# Antibody side chains against a nucleotidyl transferase domain

The target was a polymerase nucleotidyl transferase domain-containing protein from Hyphomicrobiales.

Target sequence: MTQGGLSPSLDAAVERLRALAPVERVILFGSRARGDHDHDSDWDLCVLLNDDIPPGIYTPGAMWRAVRDLGLPIHVVPMRRSVYEAKRLDVNALAHDVAREGIVLFDEAAGPRP

Starting antibody Fv, numbered sequentially along each chain: VH: QVQLQESGPGLVKPSETLSLTCTVSGFSVSSGMWHWVRQAPGKGLEWLGVILSGGLSFYNTPFTSRLTISVDTSKNQFSLKLSSVTAADTAVYYCARRSRNSVDHWGQGTLVTVSS VL: EIVLTQSPDFQSVTPKEKVTITCRASQSVEENLHWYQQKPDQSPKLLIKHADELDSGIPSRFSGSGSGTDFTLTINSLEAEDAATYYCQQLYRLRHTFGQGTKLEIK

Co-folded model of the target and the binder:
């Protein structure tokens, strides 16, 4: 854990997503994770969810609404853990890009949460 | 042709603040991920922290109370400040760029000695 | 914190031999494991990214393999210029960690 680490808004986004859904992992991906973004680029968050979730509850819209007022252009992509694992090595799948370029912000398996 | 060059005092007294600057050429400091790594004499590499464009920073746990990394876009530089230094902070300090998911450019390194 | 443990710490090697260095992660890093070479008094140099992808300009005698927690770097016919210290690094978590290093010396 770093002092002055995640921006307050991004820390808050992670905490709100964890409060909303059974989040197993939150991964920053896209141009902000690659370092090739511009000023207007979204903060792309892939949210890995427990497979046991009911369908239709944790939609991109529902998750975006939880974080939309934090002052960052956040784009949320929910994904079941099993879908991520099945596709993370498929070069044509989003999960592959997330796995290769992503930065893990939260992982339930990593011990105490910030 | 991305190039990174560390600069700053080579000698720092105990309890004072170590301050280094990395000058970036061939690439905009506002568009990358910028790391500080150090290596004590005869020891391995130790990651200190990273700053993303936009000012978001992440520090290695032992340094969270002493380390600040910042960016100066007008000079195309990023900096390290490490407070309350001791002899254990004597090391070669490297700045580095992370591009995509690899650290692909390193500075030449600068030795900082902490001694009275 | 993800701890990376390299083996061996040190190896004295003969040119033309095959050399294998291992890196074990305390938890899965998937394929986000990278290898660096550092020669005396020089900056580290990226060799292999994402476990098995050679960086541009790296000789083909270097190769990498592994996924999850167990990774290897192989030098398949050692050259004298390969005497160096080799480090693995994970970029899976924000706190990026290095292995402790493996020093290769030529007999």
């Amino acid at each position: 854990m770093t002092q002055g680490g995640l921006s307050p808004s991004l820390d808050a986004a992670v905490e709100r997503l964890r409060a909303l859904a059974p989040v197993e992992r939150v991964i920053l991906f896209g141009s902000r994770a690659r370092g090739d973004h511009d000023h207007d680029s979204d903060w792309d968050l892939c949210v890995l969810l427990n497979d046991d979730i009911p369908p239709g509850i944790y939609t991109p819209g529902a998750m975006w609404r939880a974080v939309r007022d934090l002052g960052l252009p956040i784009h949320v992509v929910p994904m079941r853990r099993s879908v991520y694992e099945a596709k993370r090595l498929d070069v044509n799948a989003l999960a592959h890009d997330v796995a290769r370029e992503g930065i893990v912000l939260f992982d339930e398996a990593a011990g105490p949460r910030p | 042709q991305v190039q990174l060059q560390e600069s700053g005092p080579g000698l720092v007294k105990p309890s004072e603040t170590l301050s280094l600057t990395c000058t970036v050429s061939g690439f905009s400091v506002s568009s990358g991920m910028w790391h500080w790594v150090r290596q004590a004499p005869g020891k391995g590499l130790e990651w200190l922290g990273v700053i993303l464009s936009g000012g978001l920073s992440f520090y290695n746990t032992p340094f969270t109370s002493r380390l600040t990394i910042s960016v100066d876009t007008s000079k195309n530089q990023f900096s390290l400040k490490l407070s309350s230094v001791t002899a254990a902070d004597t090391a070669v300090y490297y700045c580095a760029r992370r591009s995509r998911n690899s650290v692909d450019h390193w500075g030449q390194g600068t030795l900082v000695t902490v001694s009275s | 914190e993800i701890v990376l443990t390299q083996s061996p710490d040190f190896q004295s090697v003969t040119p033309k031999e095959k050399v294998t260095i291992t890196c074990r992660a305390s938890q899965s890093v998937e394929e986000n494991l990278h290898w660096y070479q550092q020669k005396p008094d020089q900056s580290p140099k990226l060799l292999i990214k994402h476990a098995d992808e050679l960086d541009s300009g790296i000789p083909s005698r270097f190769s990498g393999s592994g996924s999850g927690t167990d990774f290897t770097l192989t030098i398949n016919s050692l050259e004298a210029e390969d005497a160096a210290t080799y480090y693995c690094q994970q970029l899976y978590r924000l706190r990026h960690t290095f292995g402790q290093g493996t020093k290769l010396e030529i007999k």

All structures were computed models, and all binding outcomes were predictions drawn from them rather than measurements.

## The light-chain loops and CDR-H1

The first variant, VL p.Glu30Asp + VL p.Leu94Val, ranked lower than the start. In CDR-L1, VL Glu30 had formed a salt bridge with target Arg25 and a hydrogen bond to target Tyr84. In CDR-L3, VL Leu94 had rested against target Ile103 and Leu105. Shorter side chains may have fallen short of these partners, but the variant could not be placed reliably.

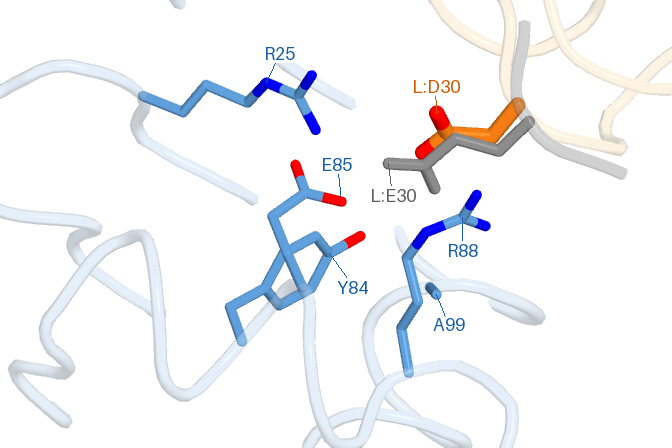
VL p.Glu30Asp is shown with the old side chain gray, the new one orange, and target residues including Arg25, Tyr84 and Arg88 blue. Here and below, any dashes link polar atoms that lie close in one sampled model; a bond that most other predictions lack is treated as absent in the text.

Predicted affinity fell with VL p.Glu53Trp. This CDR-L2 glutamate had paired with target Arg100. No dependable complex emerged, though trading a complementary charge for a bulky neutral ring was a plausible cause.

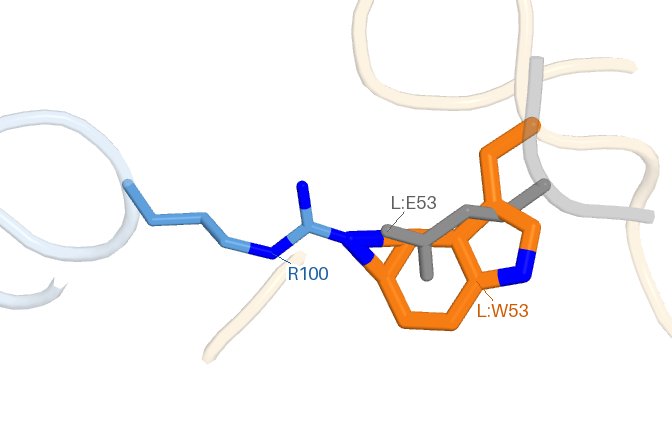
VL p.Glu53Trp is shown beside target Arg100.

VH p.Ser31Thr + VL p.Asn32Asp was predicted to be damaging. VH Ser31 in CDR-H1 had grazed target Gly35 and His37, while VL Asn32 in CDR-L1 had hydrogen-bonded to the backbone of target Ala99. Aspartate lacks asparagine's hydrogen-bond donor, but the new pose was uncertain and neither swap was tested alone.

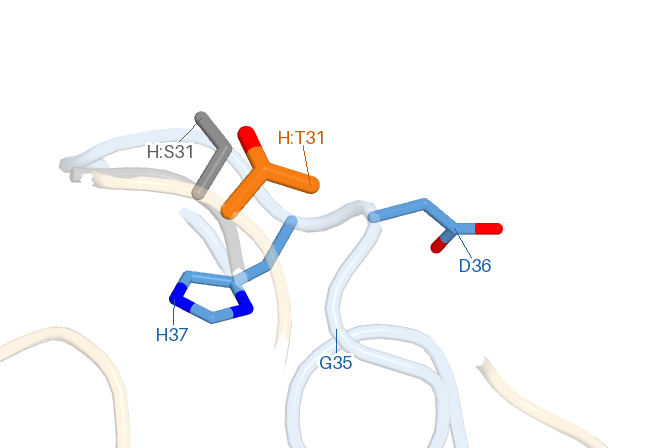
VH p.Ser31Thr is laid onto the earlier design's pose near target Gly35, Asp36 and His37.

VH p.Met33Gln + VL p.Glu30Asn ranked lower. VH Met33 in CDR-H1 had nestled against target Ala33, Arg34 and Ile103. The variant made that position more polar and removed the VL charge facing target Arg25. Either could have mattered, and the new contacts could not be established.

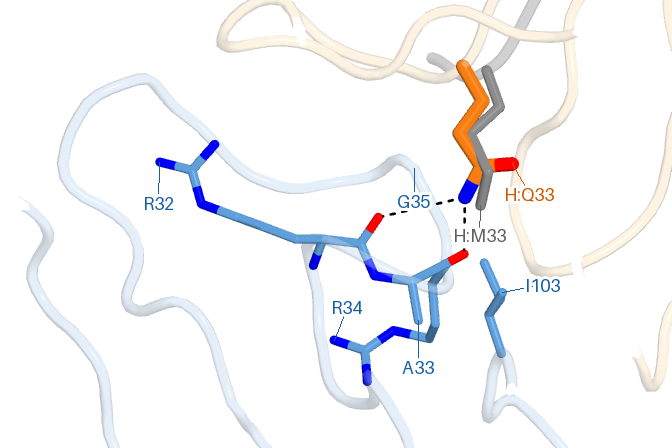
VH p.Met33Gln is shown with target Ala33, Arg34 and Ile103.

With VL p.Leu91Arg, predicted affinity fell. The CDR-L3 leucine had only brushed target Gly102, and the variant had no trustworthy pose, so contacts did not explain the loss. The starting antibody remained the best design so far.

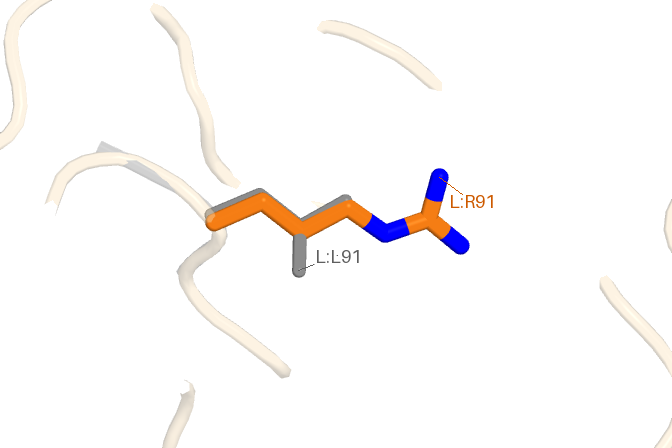
VL p.Leu91Arg is shown with no target residue close enough to draw.

## The heavy-chain loops and their light-chain neighbours

VH p.Gly55Glu ranked higher and became the best design so far. The CDR-H2 glycine had made no steady contact, and glutamate only just reached target His39. Meanwhile, VL Arg93 and VL Leu94 lost packing against target Val104 and Leu105, respectively. These changes offered no clear reason for the gain.

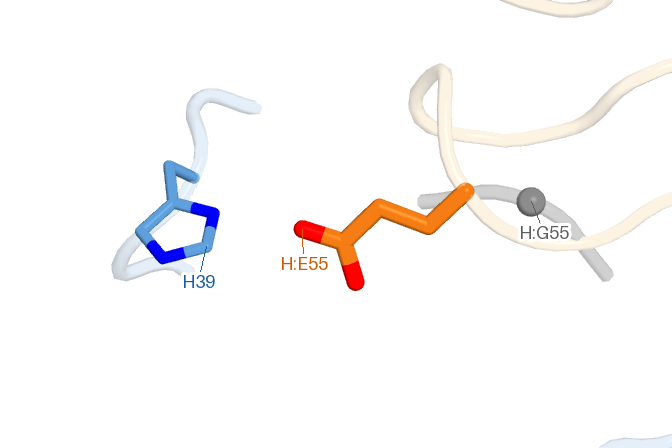
VH p.Gly55Glu is shown near target His39.

VH p.Ser53Gly + VH p.Asn101Val was predicted to be tolerated, ranking about level, and was not kept. In CDR-H2, VH Ser53 had hydrogen-bonded to target Arg32 and His37, whereas glycine held only the histidine, through its own backbone. In CDR-H3, valine replaced hydrogen bonds to the backbone of target Arg100 and Gly102 with packing against that arginine. New CDR-H2 contacts with target Leu6 and Leu10 may have helped offset the losses.

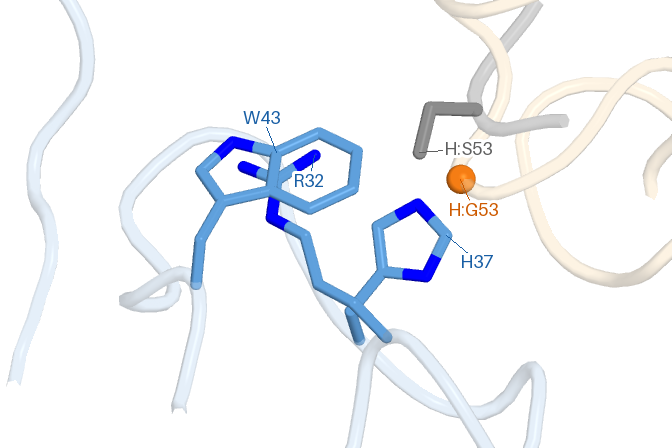
VH p.Ser53Gly is shown with target Arg32, His37 and Trp43.

Predicted affinity fell for VH p.Ser99Asp + VL p.Glu30Gln. VL Gln30 hydrogen-bonded to target Arg25 and Tyr84 but could not form a salt bridge. In CDR-H3, VH Asp99 lost serine's faint contact with target Arg34, and VH Arg100 lost its backbone bond to the same residue. The missing VL charge was a reasonable suspect, though not an isolated one.

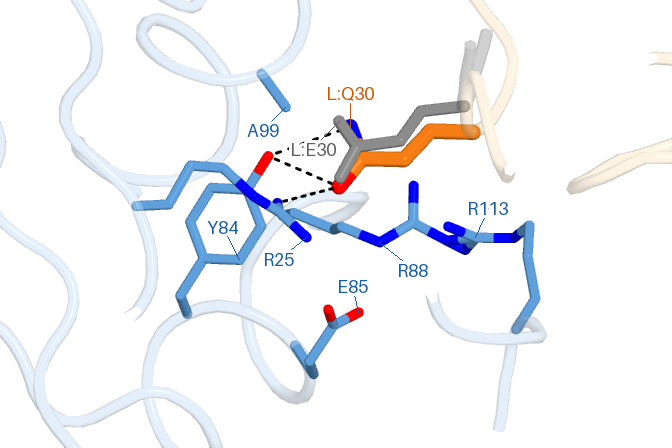
VL p.Glu30Gln is shown with target Arg25, Tyr84, Glu85 and Arg88.

VH p.Leu52Ile + VL p.Arg93Tyr left the ranking essentially unchanged and was set aside. In CDR-H2, isoleucine gave up leucine's packing against target Trp43. In CDR-L3, tyrosine turned glancing contacts into packing against target Val104 and Asp107. It also hydrogen-bonded to that aspartate, while VL Tyr92 stopped doing so. Gains and losses may have cancelled.

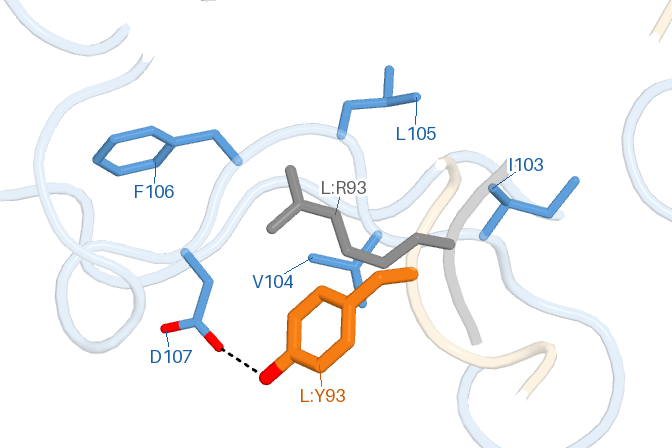
VL p.Arg93Tyr is shown along target Ile103 to Asp107.

VH p.Met33Asn was predicted to be advantageous and joined VH Glu55 in the best design so far. Methionine had leaned on target Ala33 and Ile103, whereas asparagine hydrogen-bonded to the backbone of target Arg32 and Ala33. The backbones of VH Ser30 and VH Ser31 also gained bonds to target His37, and VH Ser53 met target Trp43. A short amide apparently suited this stretch of target backbone. The longer glutamine had been tried only alongside another swap, so the two were not cleanly comparable.

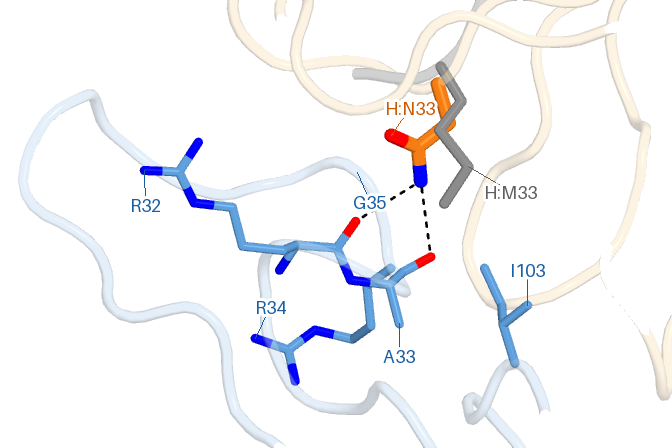
VH p.Met33Asn is shown with target Arg32, Ala33 and Ile103.

VH p.Ser53Thr ranked lower. Serine had hydrogen-bonded to target His37 and touched target Trp43. Threonine still lay against the histidine, but bonded to target Arg32 instead and left the tryptophan. Its extra methyl group probably fitted poorly beside these rings.

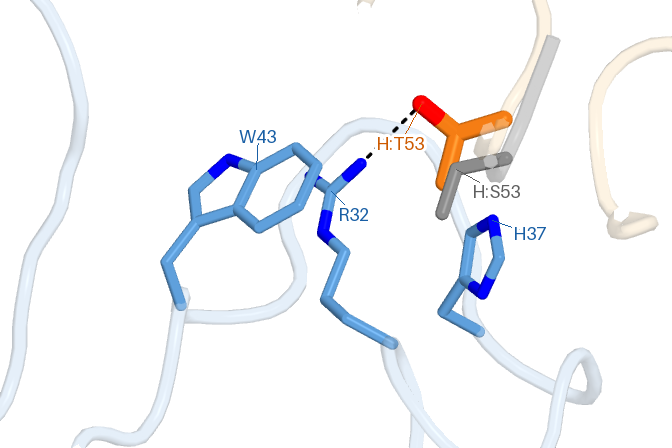
VH p.Ser53Thr is shown among target Arg32, His37 and Trp43.

## Side chains facing the target's strands

Predicted affinity fell sharply with VL p.Glu30Tyr + VL p.Tyr92Leu. VL Tyr30 hydrogen-bonded to target Arg25 and Arg81, but the salt bridge and the bond to target Tyr84 were gone. In CDR-L3, VL Leu92 kept the backbone pairing and packing with target Val104 yet lost tyrosine's hydrogen bonds to target Arg25 and Asp107. Both swaps thus altered contacts with target Arg25, which may explain the size of the drop.

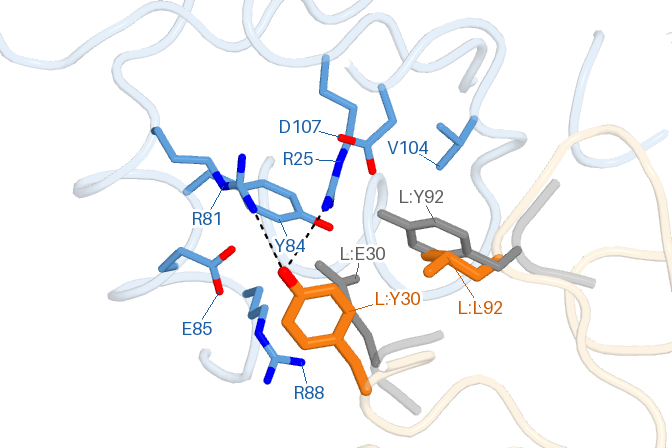
VL p.Glu30Tyr + VL p.Tyr92Leu is shown with target Arg25, Arg81, Tyr84, Val104 and Asp107.

VH p.Leu52Pro ranked far lower. Leucine had lain against target Trp43, and the variant yielded no reliable pose. Because isoleucine had lost that contact in a tolerated pair, proline's rigid backbone and missing amide hydrogen may have done further harm by distorting CDR-H2.

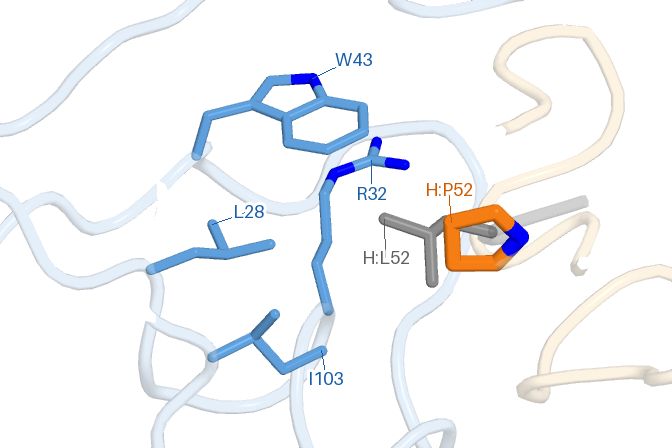
VH p.Leu52Pro is shown with target Leu28, Arg32, Trp43 and Ile103.

Predicted affinity rose with VL p.Asp55Glu + VL p.Arg93Glu, and both swaps were carried forward. Neither acid at VL position 55, in CDR-L2, contacted the target steadily. VL Arg93 had packed against target Val104 and bonded to its backbone, whereas glutamate merely skimmed target Ile103 and Val104. VL Asn32 regained its bond to the backbone of target Ala99, but contacts at the swapped positions did not account for the improvement.

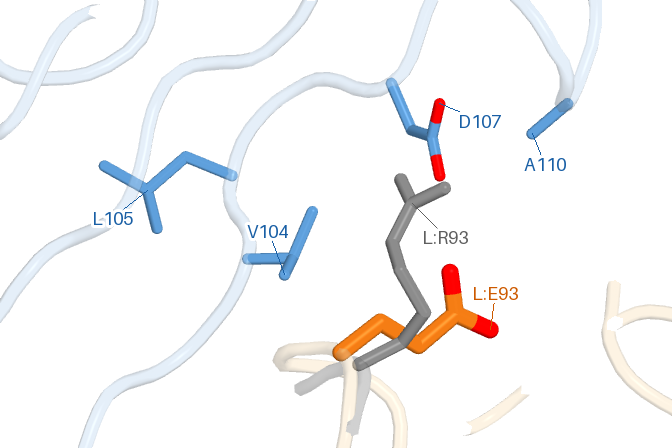
VL p.Arg93Glu is shown near target Val104, Leu105 and Asp107.

## CDR-H3 and CDR-H2

VH p.Ser99Asp + VH p.Asn101Val ranked higher and became the best design so far. VH Asp99, like serine, only grazed target Arg34. VH Val101 gave up a hydrogen bond to the backbone of target Arg100 but packed against both that residue and target Glu101, whose backbone gained a bond from VH Arg98. Valine may have suited the hydrocarbon stems of these charged side chains. Each swap had appeared earlier in a pair that brought no gain, so the credit belonged to the combination.

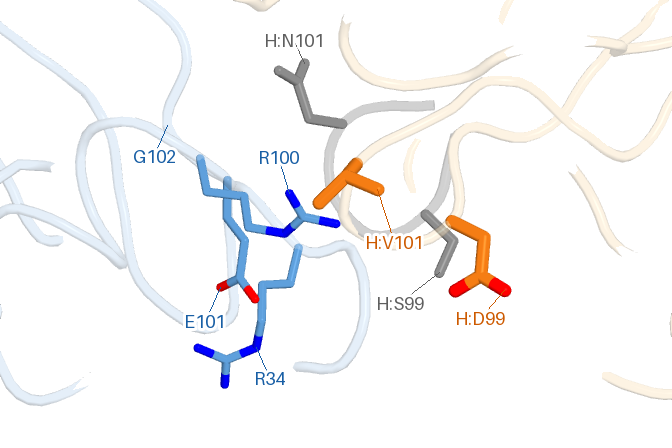
VH p.Ser99Asp + VH p.Asn101Val is shown with target Arg34, Arg100 and Glu101.

VH p.Leu56Ile ranked about the same and was not adopted. Both CDR-H2 side chains sat against target Ser7, Leu10 and Trp43, suggesting that this largely hydrophobic patch accepted either branching pattern.

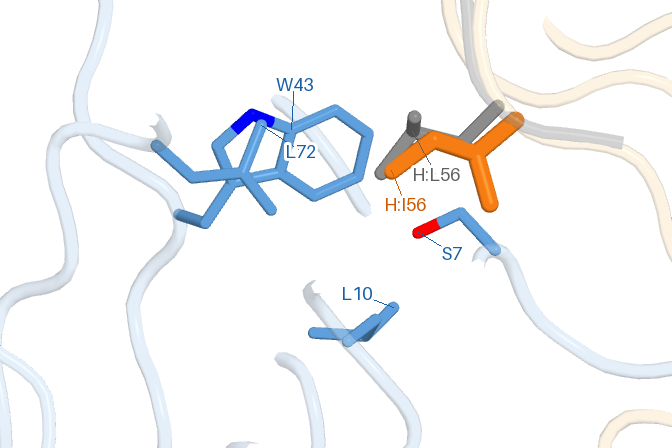
VH p.Leu56Ile is shown with target Ser7, Leu10 and Trp43.

## The whole interface

The overall best design ranked far higher than the start and had a confidently modelled interface. It carried VH p.Met33Asn + VH p.Gly55Glu + VH p.Ser99Asp + VH p.Asn101Val + VL p.Asp55Glu + VL p.Arg93Glu.

Final design: VH: QVQLQESGPGLVKPSETLSLTCTVSGFSVSSGNWHWVRQAPGKGLEWLGVILSGELSFYNTPFTSRLTISVDTSKNQFSLKLSSVTAADTAVYYCARRDRVSVDHWGQGTLVTVSS VL: EIVLTQSPDFQSVTPKEKVTITCRASQSVEENLHWYQQKPDQSPKLLIKHADELESGIPSRFSGSGSGTDFTLTINSLEAEDAATYYCQQLYELRHTFGQGTKLEIK

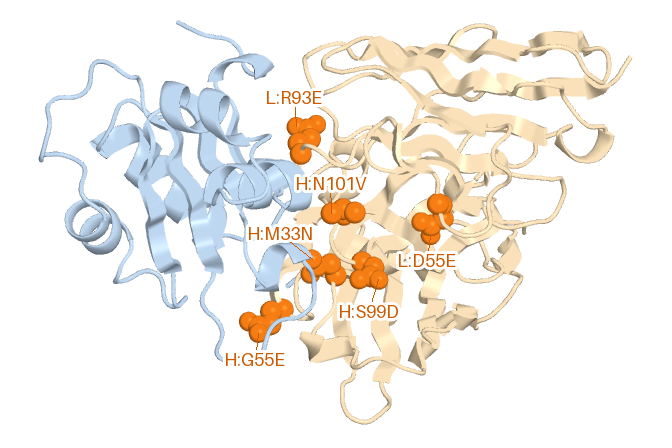
The whole final complex is shown with the target pale blue, the binder pale orange, and side chains that differ from the start as orange spheres.

On VH, the predictions favored a short amide at position 33 to bond with the target backbone, and glutamate at 55, which in the final model formed a salt bridge with target Arg32. They supported leucine at VH 52, a small unbranched residue at VH 53, and leucine or isoleucine at VH 56, all around target His37 and Trp43. Valine at VH 101 was favored together with aspartate at VH 99.

On VL, the predictions favored keeping acids opposite the target's arginines: VL Glu30 facing target Arg25 and Arg88, and VL Glu53 facing target Arg100. Every variant replacing VL Glu30 ranked lower, although each included a second swap. VL Tyr92 supplied hydrogen bonds to target Arg25 and Asp107 along with packing against target Val104, and glutamates at VL 55 and 93 were favored as a pair.

The changes to avoid, by these predictions, were removing the acids at VL 30 or 53, losing VL Tyr92 together with VL Glu30, and placing arginine at VL 91, threonine at VH 53 or proline at VH 52.